# A nanobody against an alphaproteobacterial Nudix hydrolase domain

A site that mixes rings with charges poses two problems at once: nonpolar surfaces must be covered closely, and polar groups that lose their water need new partners. The target, a Nudix hydrolase domain-containing protein from Alphaproteobacteria, presents such a site. Prolines and tryptophans lie near a helix bearing histidine and arginine, and near strands that carry charges of both signs.

Target sequence: MTGGPTTEAFHGAKVAILSGDSVVSLLRDDRPDIPWPGWWDLPGGGREGTESPEDTVIREVREETGLILAADRLFHRAAYDLPNGRGIFFAARWPGLRDADLALGEEGRRLILMPVTDFLSRPDVIPHFQDRLRRALG

Starting nanobody (VHH): QVQLVESGGGLVQPGGSLRLSCAASGFTFSKGEITWVRQAPGKGPEWIAVIVGDKERPRTDSTKGRFTISRDNAKNTLYLQMTSLKPEDTALYYCAKYEGWDDDSIYRGPGTQVTVSS

This is the structural model for those sequences.
Amino acid sequence: MTGGPTTEAFHGAKVAILSGDSVVSLLRDDRPDIPWPGWWDLPGGGREGTESPEDTVIREVREETGLILAADRLFHRAAYDLPNGRGIFFAARWPGLRDADLALGEEGRRLILMPVTDFLSRPDVIPHFQDRLRRALG
Amino acid sequence: QVQLVESGGGLVQPGGSLRLSCAASGFTFSKGEITWVRQAPGKGPEWIAVIVGDKERPRTDSTKGRFTISRDNAKNTLYLQMTSLKPEDTALYYCAKYEGWDDDSIYRGPGTQVTVSS
């Protein structure tokens, strides 16, 4: 509970949760009516109410992965100005996670610890998250 | 400053072919993540295909094997080659560039109409 209501202007937030050489990755539903259908994505989503960016990613991580992410695990924070507003990209370190610790929150998606080298190189990972993770690891 | 402008639509008979073009500016085109989307009247958008670098990823079963996405980096132009067109392919076709975490983080063009009718 380290975030709180804020006047910081942002629309949404994402987080790369790193565990050793792996990153928590979500497979998007393969439906024609959504963008990036069947592509690998990171946890996160849109701001609700007056949430801080940290509160947004903590809520989304809980909903999408079942993990309760402590804000002090965050080590990287970058802002991006996008067509629909500002987005915040986080990275976190969480050693010792296993696939068994992840709980898929929505139907039709897969949730895995993907090797970082795969995440950064696979042709079916959303490319702007490959770029943003590269910068976070830089 | 991202701009996308589509062209090449029109009226075509079933079984016919069209090639759509998307002229792009305002970003490094050869590294861009650009997709073709179509929207028929009264329906939601349908993501047809995406190109990243030189790799094409078709995204819908209804166009599989009939539509091919490609790019010409020298002309900053994305293409959608459509063959074996069917009346259900009638739609507004546009190219789109996504850079966000949700459906609203999109640059798109005004689109080009494709009408498949006998």

All structures and binding outcomes described here are predicted by computation, and none comes from an experiment. Residues are numbered sequentially along each chain, without an antibody numbering scheme. Each variant is made from, and compared with, the best design so far, called the template.

(1) Y98K/I106V, in CDR3, is predicted to bind worse than the starting design. In the template, Y98 lies against target P35 and W36, while I106 only grazes target P83. The variant has no reliable pose. Lysine may be a poor substitute for a ring that packs on other rings, but this pair of mutations cannot assign the loss to either one.

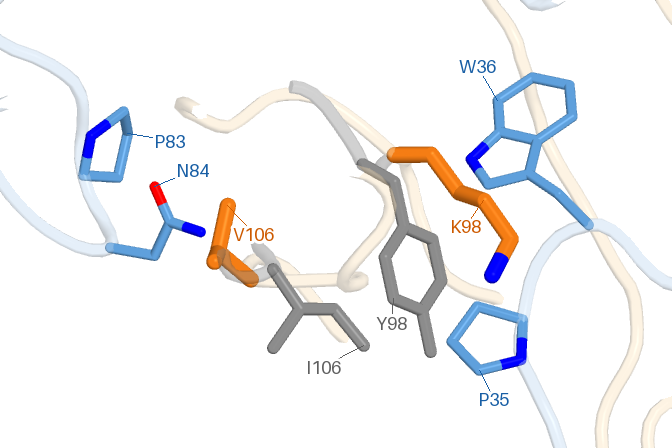
Y98K/I106V near target P35, W36, P83 and N84, with old side chains in gray, new ones in orange and target residues in blue. In every panel, a dashed line is a polar contact in that particular model; the text follows the consensus of the predictions, so the two can differ.

(2) D104S, also in CDR3, is predicted to be harmless but brings no gain. The aspartate rests against target N84, which the smaller serine scarcely reaches. Neither that contact nor the negative charge seems to matter much here, and the template stays.

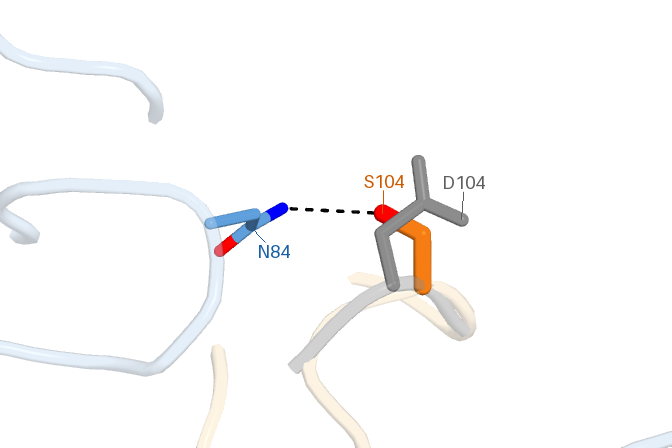
D104S beside target N84.

(3) The predicted effect of G100I is negative. The backbone of this CDR3 glycine forms a hydrogen bond with target H128, and the variant cannot be placed with confidence. A branched side chain may crowd the site or restrict the backbone angles that the bond requires.

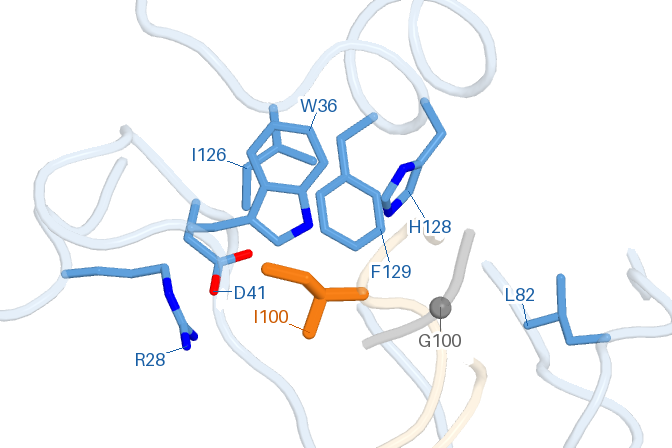
G100I laid onto the template's pose, among target residues including W36, I126, H128 and F129.

(4) V52M, in CDR2, is predicted to destabilize the complex. Valine sits against target W39 and P127; where methionine would sit is uncertain. Both are nonpolar, which suggests that the compact shape of valine matters as well as its hydrophobicity.

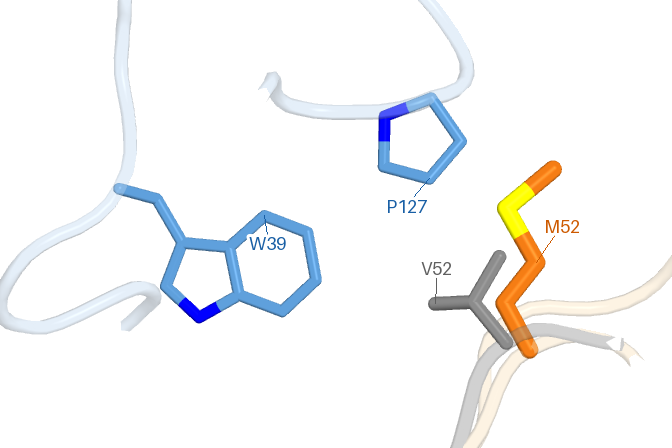
V52M laid onto the template's pose, with target W39 and P127.

(5) I106V alone is predicted to be helpful, and the variant becomes the template. Valine is one methylene group smaller than isoleucine, and both merely brush target P83, so the contacts do not explain the gain. The result does point to Y98K as the likely liability in variant 1.

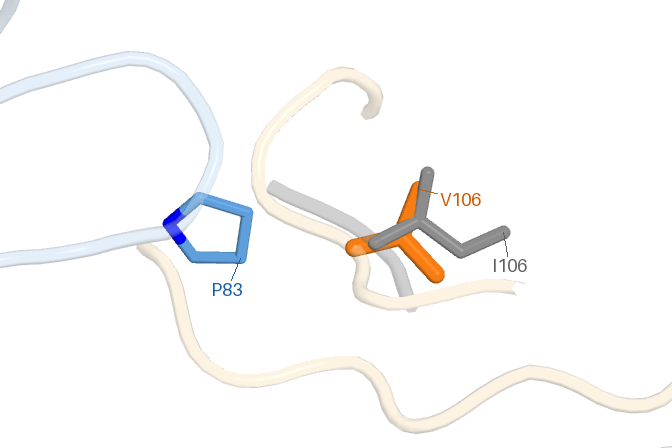
I106V beside target P83.

(6) G100I, repeated on the new template, is predicted to bind far worse. Glycine again provides a backbone hydrogen bond to target H128, and again no dependable pose emerges with isoleucine. Valine at binder position 106 evidently does not help the loop accommodate it.

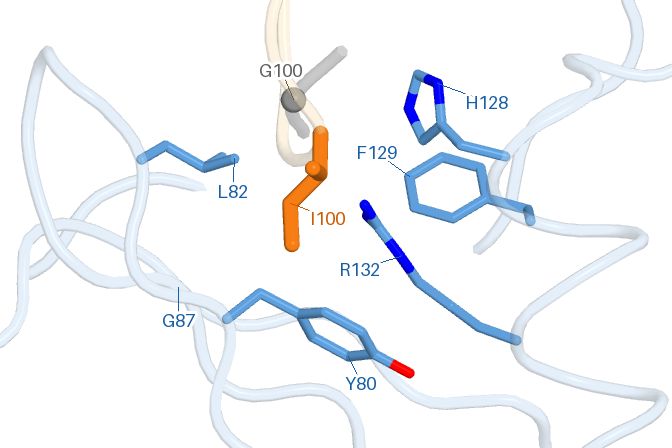
G100I with target Y80, L82, G87, H128, F129 and R132.

(7) W101D, in CDR3, leaves predicted binding about the same. Tryptophan spreads over target H11, G12, K14, G45, L82, R86 and G87. Aspartate covers only target G12, A13 and K14 but hydrogen-bonds to the A13 backbone; elsewhere, binder E33 loses its bond to the backbone of target H128. The new polar contact may offset the losses, or the indole may contribute less than its size suggests. The template keeps W101.

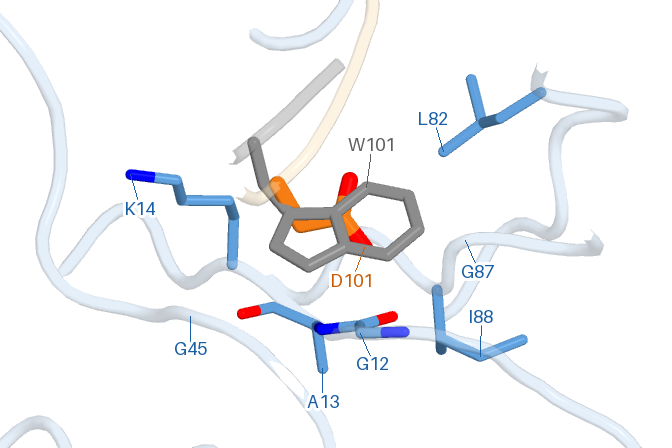
W101D among target residues including G12, A13, K14 and L82.

(8) Y98W/G100I is predicted to be harmful. It alters both the ring that meets target P35 and W36 and the glycine that bonds to target H128, and the resulting pose is too uncertain to interpret. G100I is unfavorable by itself, so little can be concluded about Y98W except that it offers no rescue.

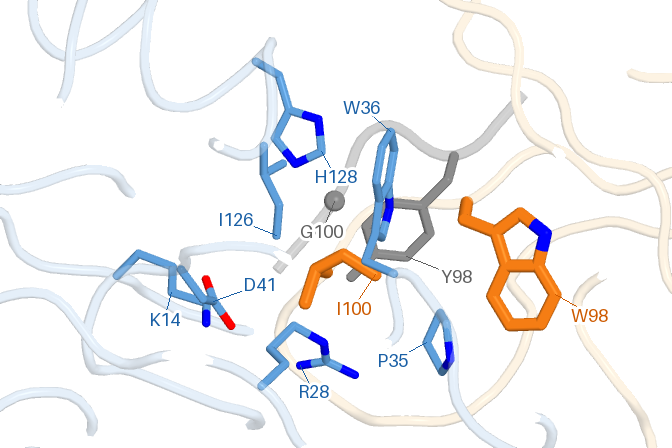
Y98W/G100I among target residues including P35, W36, I126 and H128.

(9) With W101D/S105T, the nanobody is predicted to bind worse. In the template, W101 covers the patch around target K14, and S105 in CDR3 hydrogen-bonds to target N84. The new side chains cannot be located reliably. Since W101D alone is neutral, suspicion falls on threonine, which keeps the hydroxyl but adds a methyl branch, or on the combination.

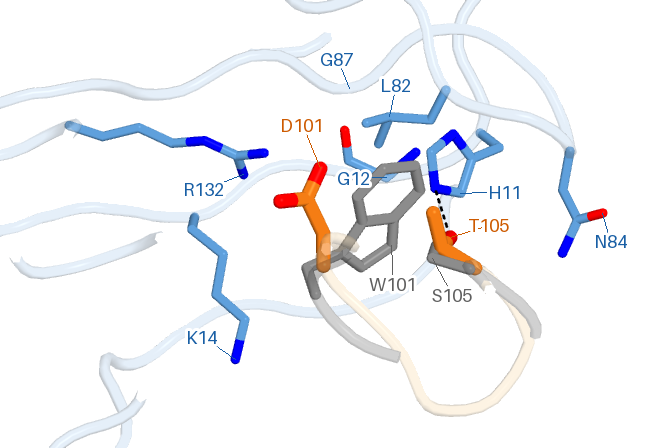
W101D/S105T among target residues including G12, K14, L82 and N84.

(10) Y98W/W101D has a negative predicted effect. W98 contacts target P35 and W36 just as tyrosine does, and D101 lies against target G12, A13 and K14. Comparison with variant 7 implicates Y98W in this setting, although its unchanged partners give no clear reason.

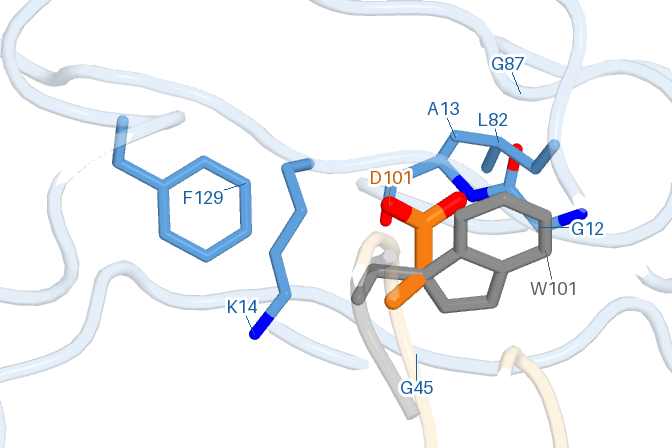
The W101D mutation of this pair, among target residues including G12, A13 and K14.

(11) S105H is predicted to destabilize the complex. The serine hydrogen-bonds to target N84, and no trustworthy pose is found for the histidine variant. Together with variant 9, this suggests that on this template the position suits a small polar group, and that hydrogen-bonding ability alone is not enough.

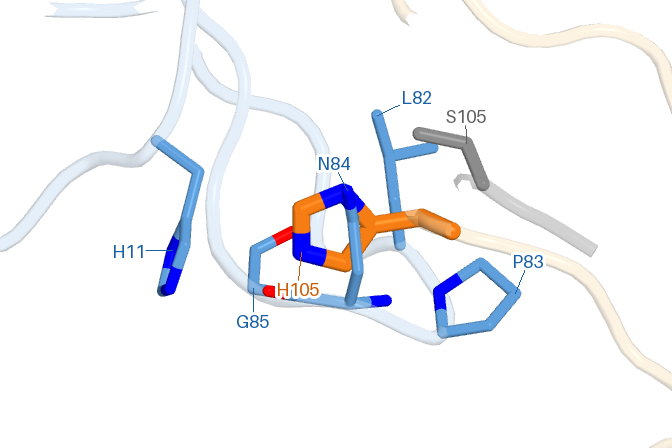
S105H laid onto the template's pose, with target H11, L82, P83, N84 and G85.

(12) W101D/D104K is predicted to bind far better and becomes the template, retaining I106V. The pose shifts. In place of the broad tryptophan contact, D101 forms salt bridges with target K14 and R28 and a backbone hydrogen bond to R28. It also lies against the like-charged target D41, a repulsion that the two cations presumably offset. K104 only skims target H11 and L82, where D104 skimmed target N84. Binder R57, E99 and Y107 gain packing on target P123, Y80 and L82, respectively. Lost are the hydrogen bonds from binder R59 to the target P37 backbone and from binder D102 to target N84, along with a salt bridge from binder D103 to target R28. W101D alone is neutral and D104K is untested alone, so the gain belongs to the pair. One reading is that lysine relieves repulsion within a very acidic CDR3 and lets D101 reach its partners.

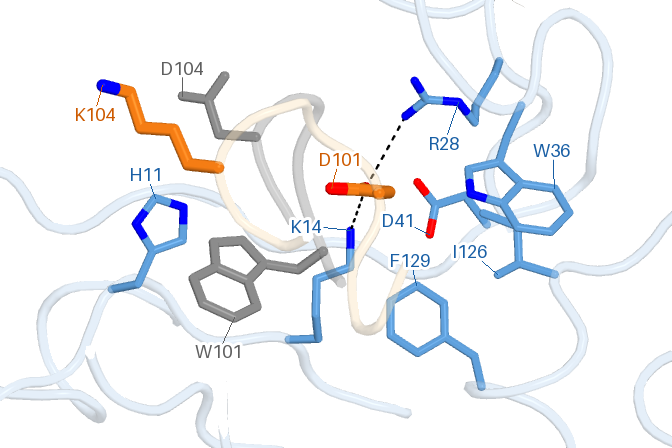
W101D/D104K among target residues including H11, K14, R28 and D41.

(13) Y98W alone is predicted to be very harmful. In the new template, Y98 packs against target P35 and W36 and makes a backbone hydrogen bond to target H128. Tryptophan keeps the packing and extends it to target I126 and H128, but the bond disappears and the pose moves. Binder E99 leaves target Y80 and L82, and framework W47 leaves target W39. The larger ring appears to gain its contacts at the expense of others.

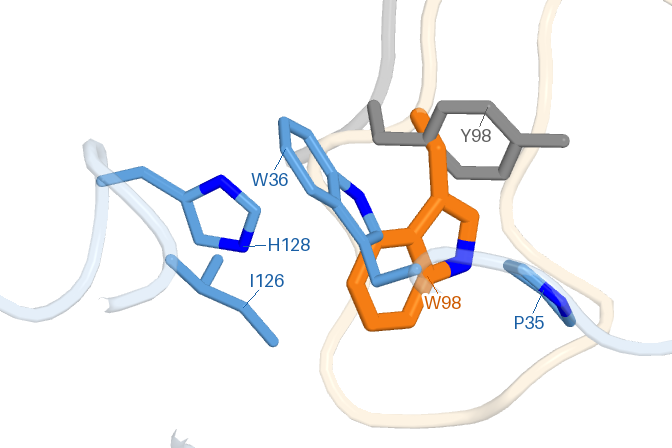
Y98W with target P35, W36, I126 and H128.

(14) The predicted effect of Y98W/D103P is strongly negative. Proline, in CDR3, settles against target P35, which the aspartate hardly touches. W98 retains target P35 and W36 but again lacks the bond to target H128, and binder E99 again loses target Y80 and L82. The resemblance to variant 13 suggests that proline does not repair the disturbance caused by tryptophan.

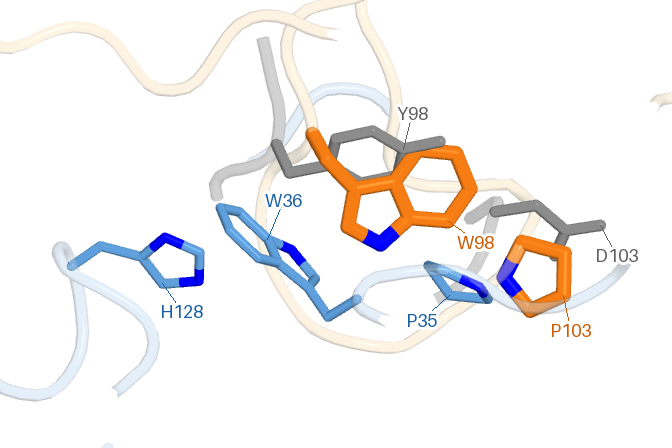
Y98W/D103P with target P35, W36 and H128.

(15) E33V/R57F, spanning CDR1 and CDR2, is predicted to bind worse. Valine preserves the glutamate's contacts with target W36 and P127 but gives up both packing and a hydrogen bond with target H128. F57 meets target W39 and P123, as arginine does. Binder W47 also loses target W39, and binder V50 loses target W36. The missing hydrogen bond is a plausible cost, but the two mutations are not separated here.

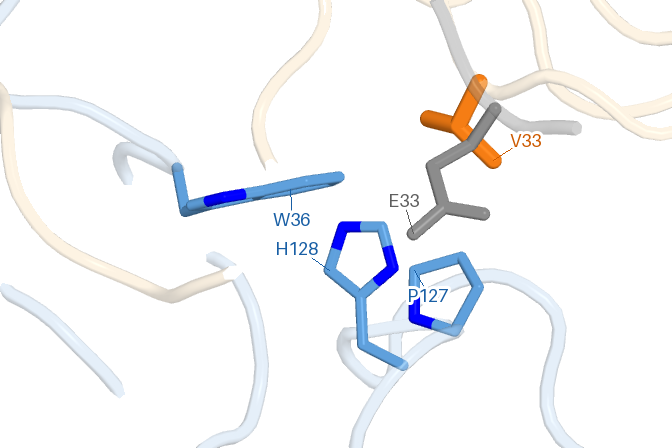
The E33V mutation of this pair, with target W36, P127 and H128.

(16) V52Y/Y107F is predicted to destabilize the complex severely. Y52 reaches beyond valine's partner, target P127, to target H128. In CDR3, Y107 lies on target L82 and P83, whereas F107 holds no consistent contact. The pose shifts, and binder E99 loses target Y80 and L82 as well as its backbone bond to H128. Excess bulk at position 52 would agree with variant 4, though removal of the hydroxyl at 107 may also contribute.

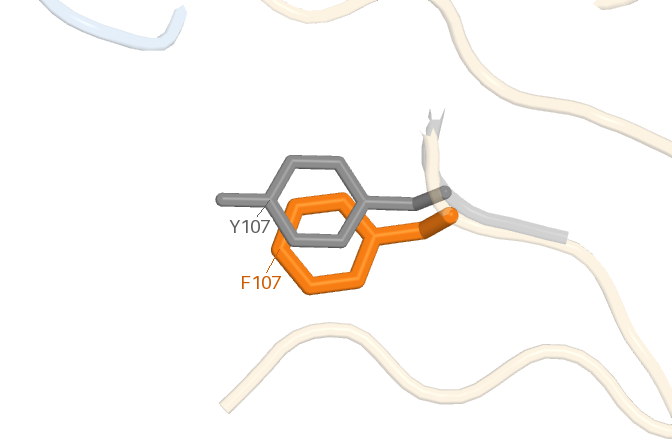
The Y107F mutation of this pair, with the old binder laid onto the new pose and no target residue close enough to draw.

(17) R57F/G100I is predicted to bind much worse. I100 presses against target W36, I126, H128 and F129 but lacks the glycine's backbone bond to H128. In an altered pose, F57 keeps target W39 and exchanges target P123 for W36 and P127, while binder W47 and V50 both lose W39. The added nonpolar contact apparently fails to pay for the rearrangement, in line with the other G100I variants.

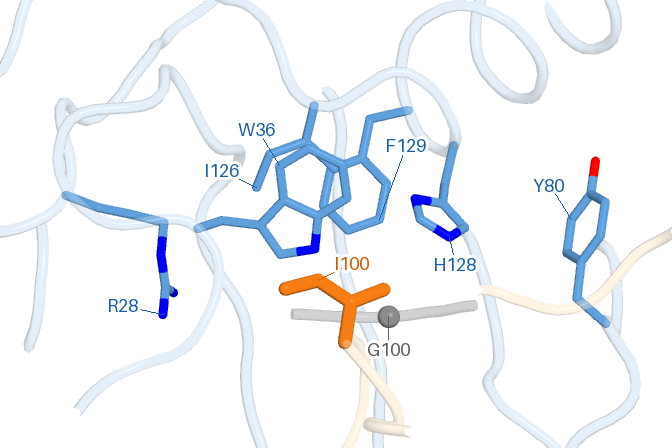
The G100I mutation of this pair, among target residues including W36, I126, H128 and F129.

(18) R57F alone has a strongly negative predicted effect. Phenylalanine touches the same target residues as arginine, W39 and P123, so the local contacts do not account for it. Elsewhere, binder W47, E99 and Y107 lose target W39, Y80 and L82, respectively, while the gains include a salt bridge from binder R59 to target D30. Arginine's charge or flexibility may support the wider fit. R57F could thus suffice to explain variant 15, leaving the effect of E33V unresolved.

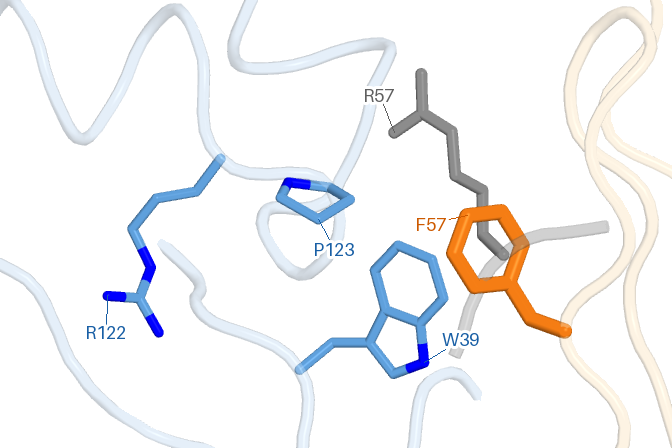
R57F with target W39, R122 and P123.

The best design overall is variant 12, which carries W101D/D104K/I106V. It is predicted to bind far better than the starting nanobody, and its interface is modelled with moderate confidence.

Final sequence: QVQLVESGGGLVQPGGSLRLSCAASGFTFSKGEITWVRQAPGKGPEWIAVIVGDKERPRTDSTKGRFTISRDNAKNTLYLQMTSLKPEDTALYYCAKYEGDDDKSVYRGPGTQVTVSS

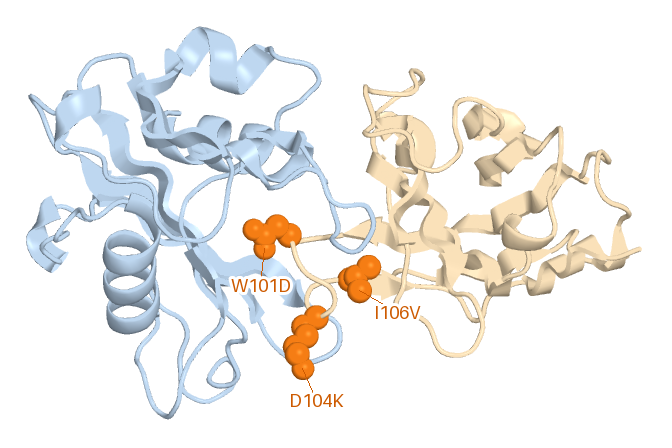
The final complex, with the target in pale blue, the binder in pale orange and the side chains that differ from the start as orange spheres.

The predictions favor a binder that covers the target's prolines and tryptophans with side chains of matched size. Binder W47 spans target P35, W36, P37 and W39 and forms a backbone hydrogen bond with target P32. Compact valines at 50 and 52, tyrosine at 98 and arginine at 57 extend that cover, and binder Y107 rests on target L82 and P83. Target H128 is met by hydrogen bonds from binder E33 and the backbone of residues 98 to 100, while binder E99 pairs with target R132. For target K14 and R28, the favored partner is aspartate at binder position 101, accompanied by lysine at 104. That lysine and the favored valine at 106 make little contact themselves.

The predictions mostly disfavor added bulk: methionine at binder position 52, tryptophan at 98, isoleucine at 100 and, on the template where it is tested, histidine at 105. They also disfavor phenylalanine at 57 and probably lysine at 98. On this site, they favor pairing the charges and preserving the backbone bonds to target H128 over simply enlarging the nonpolar contact.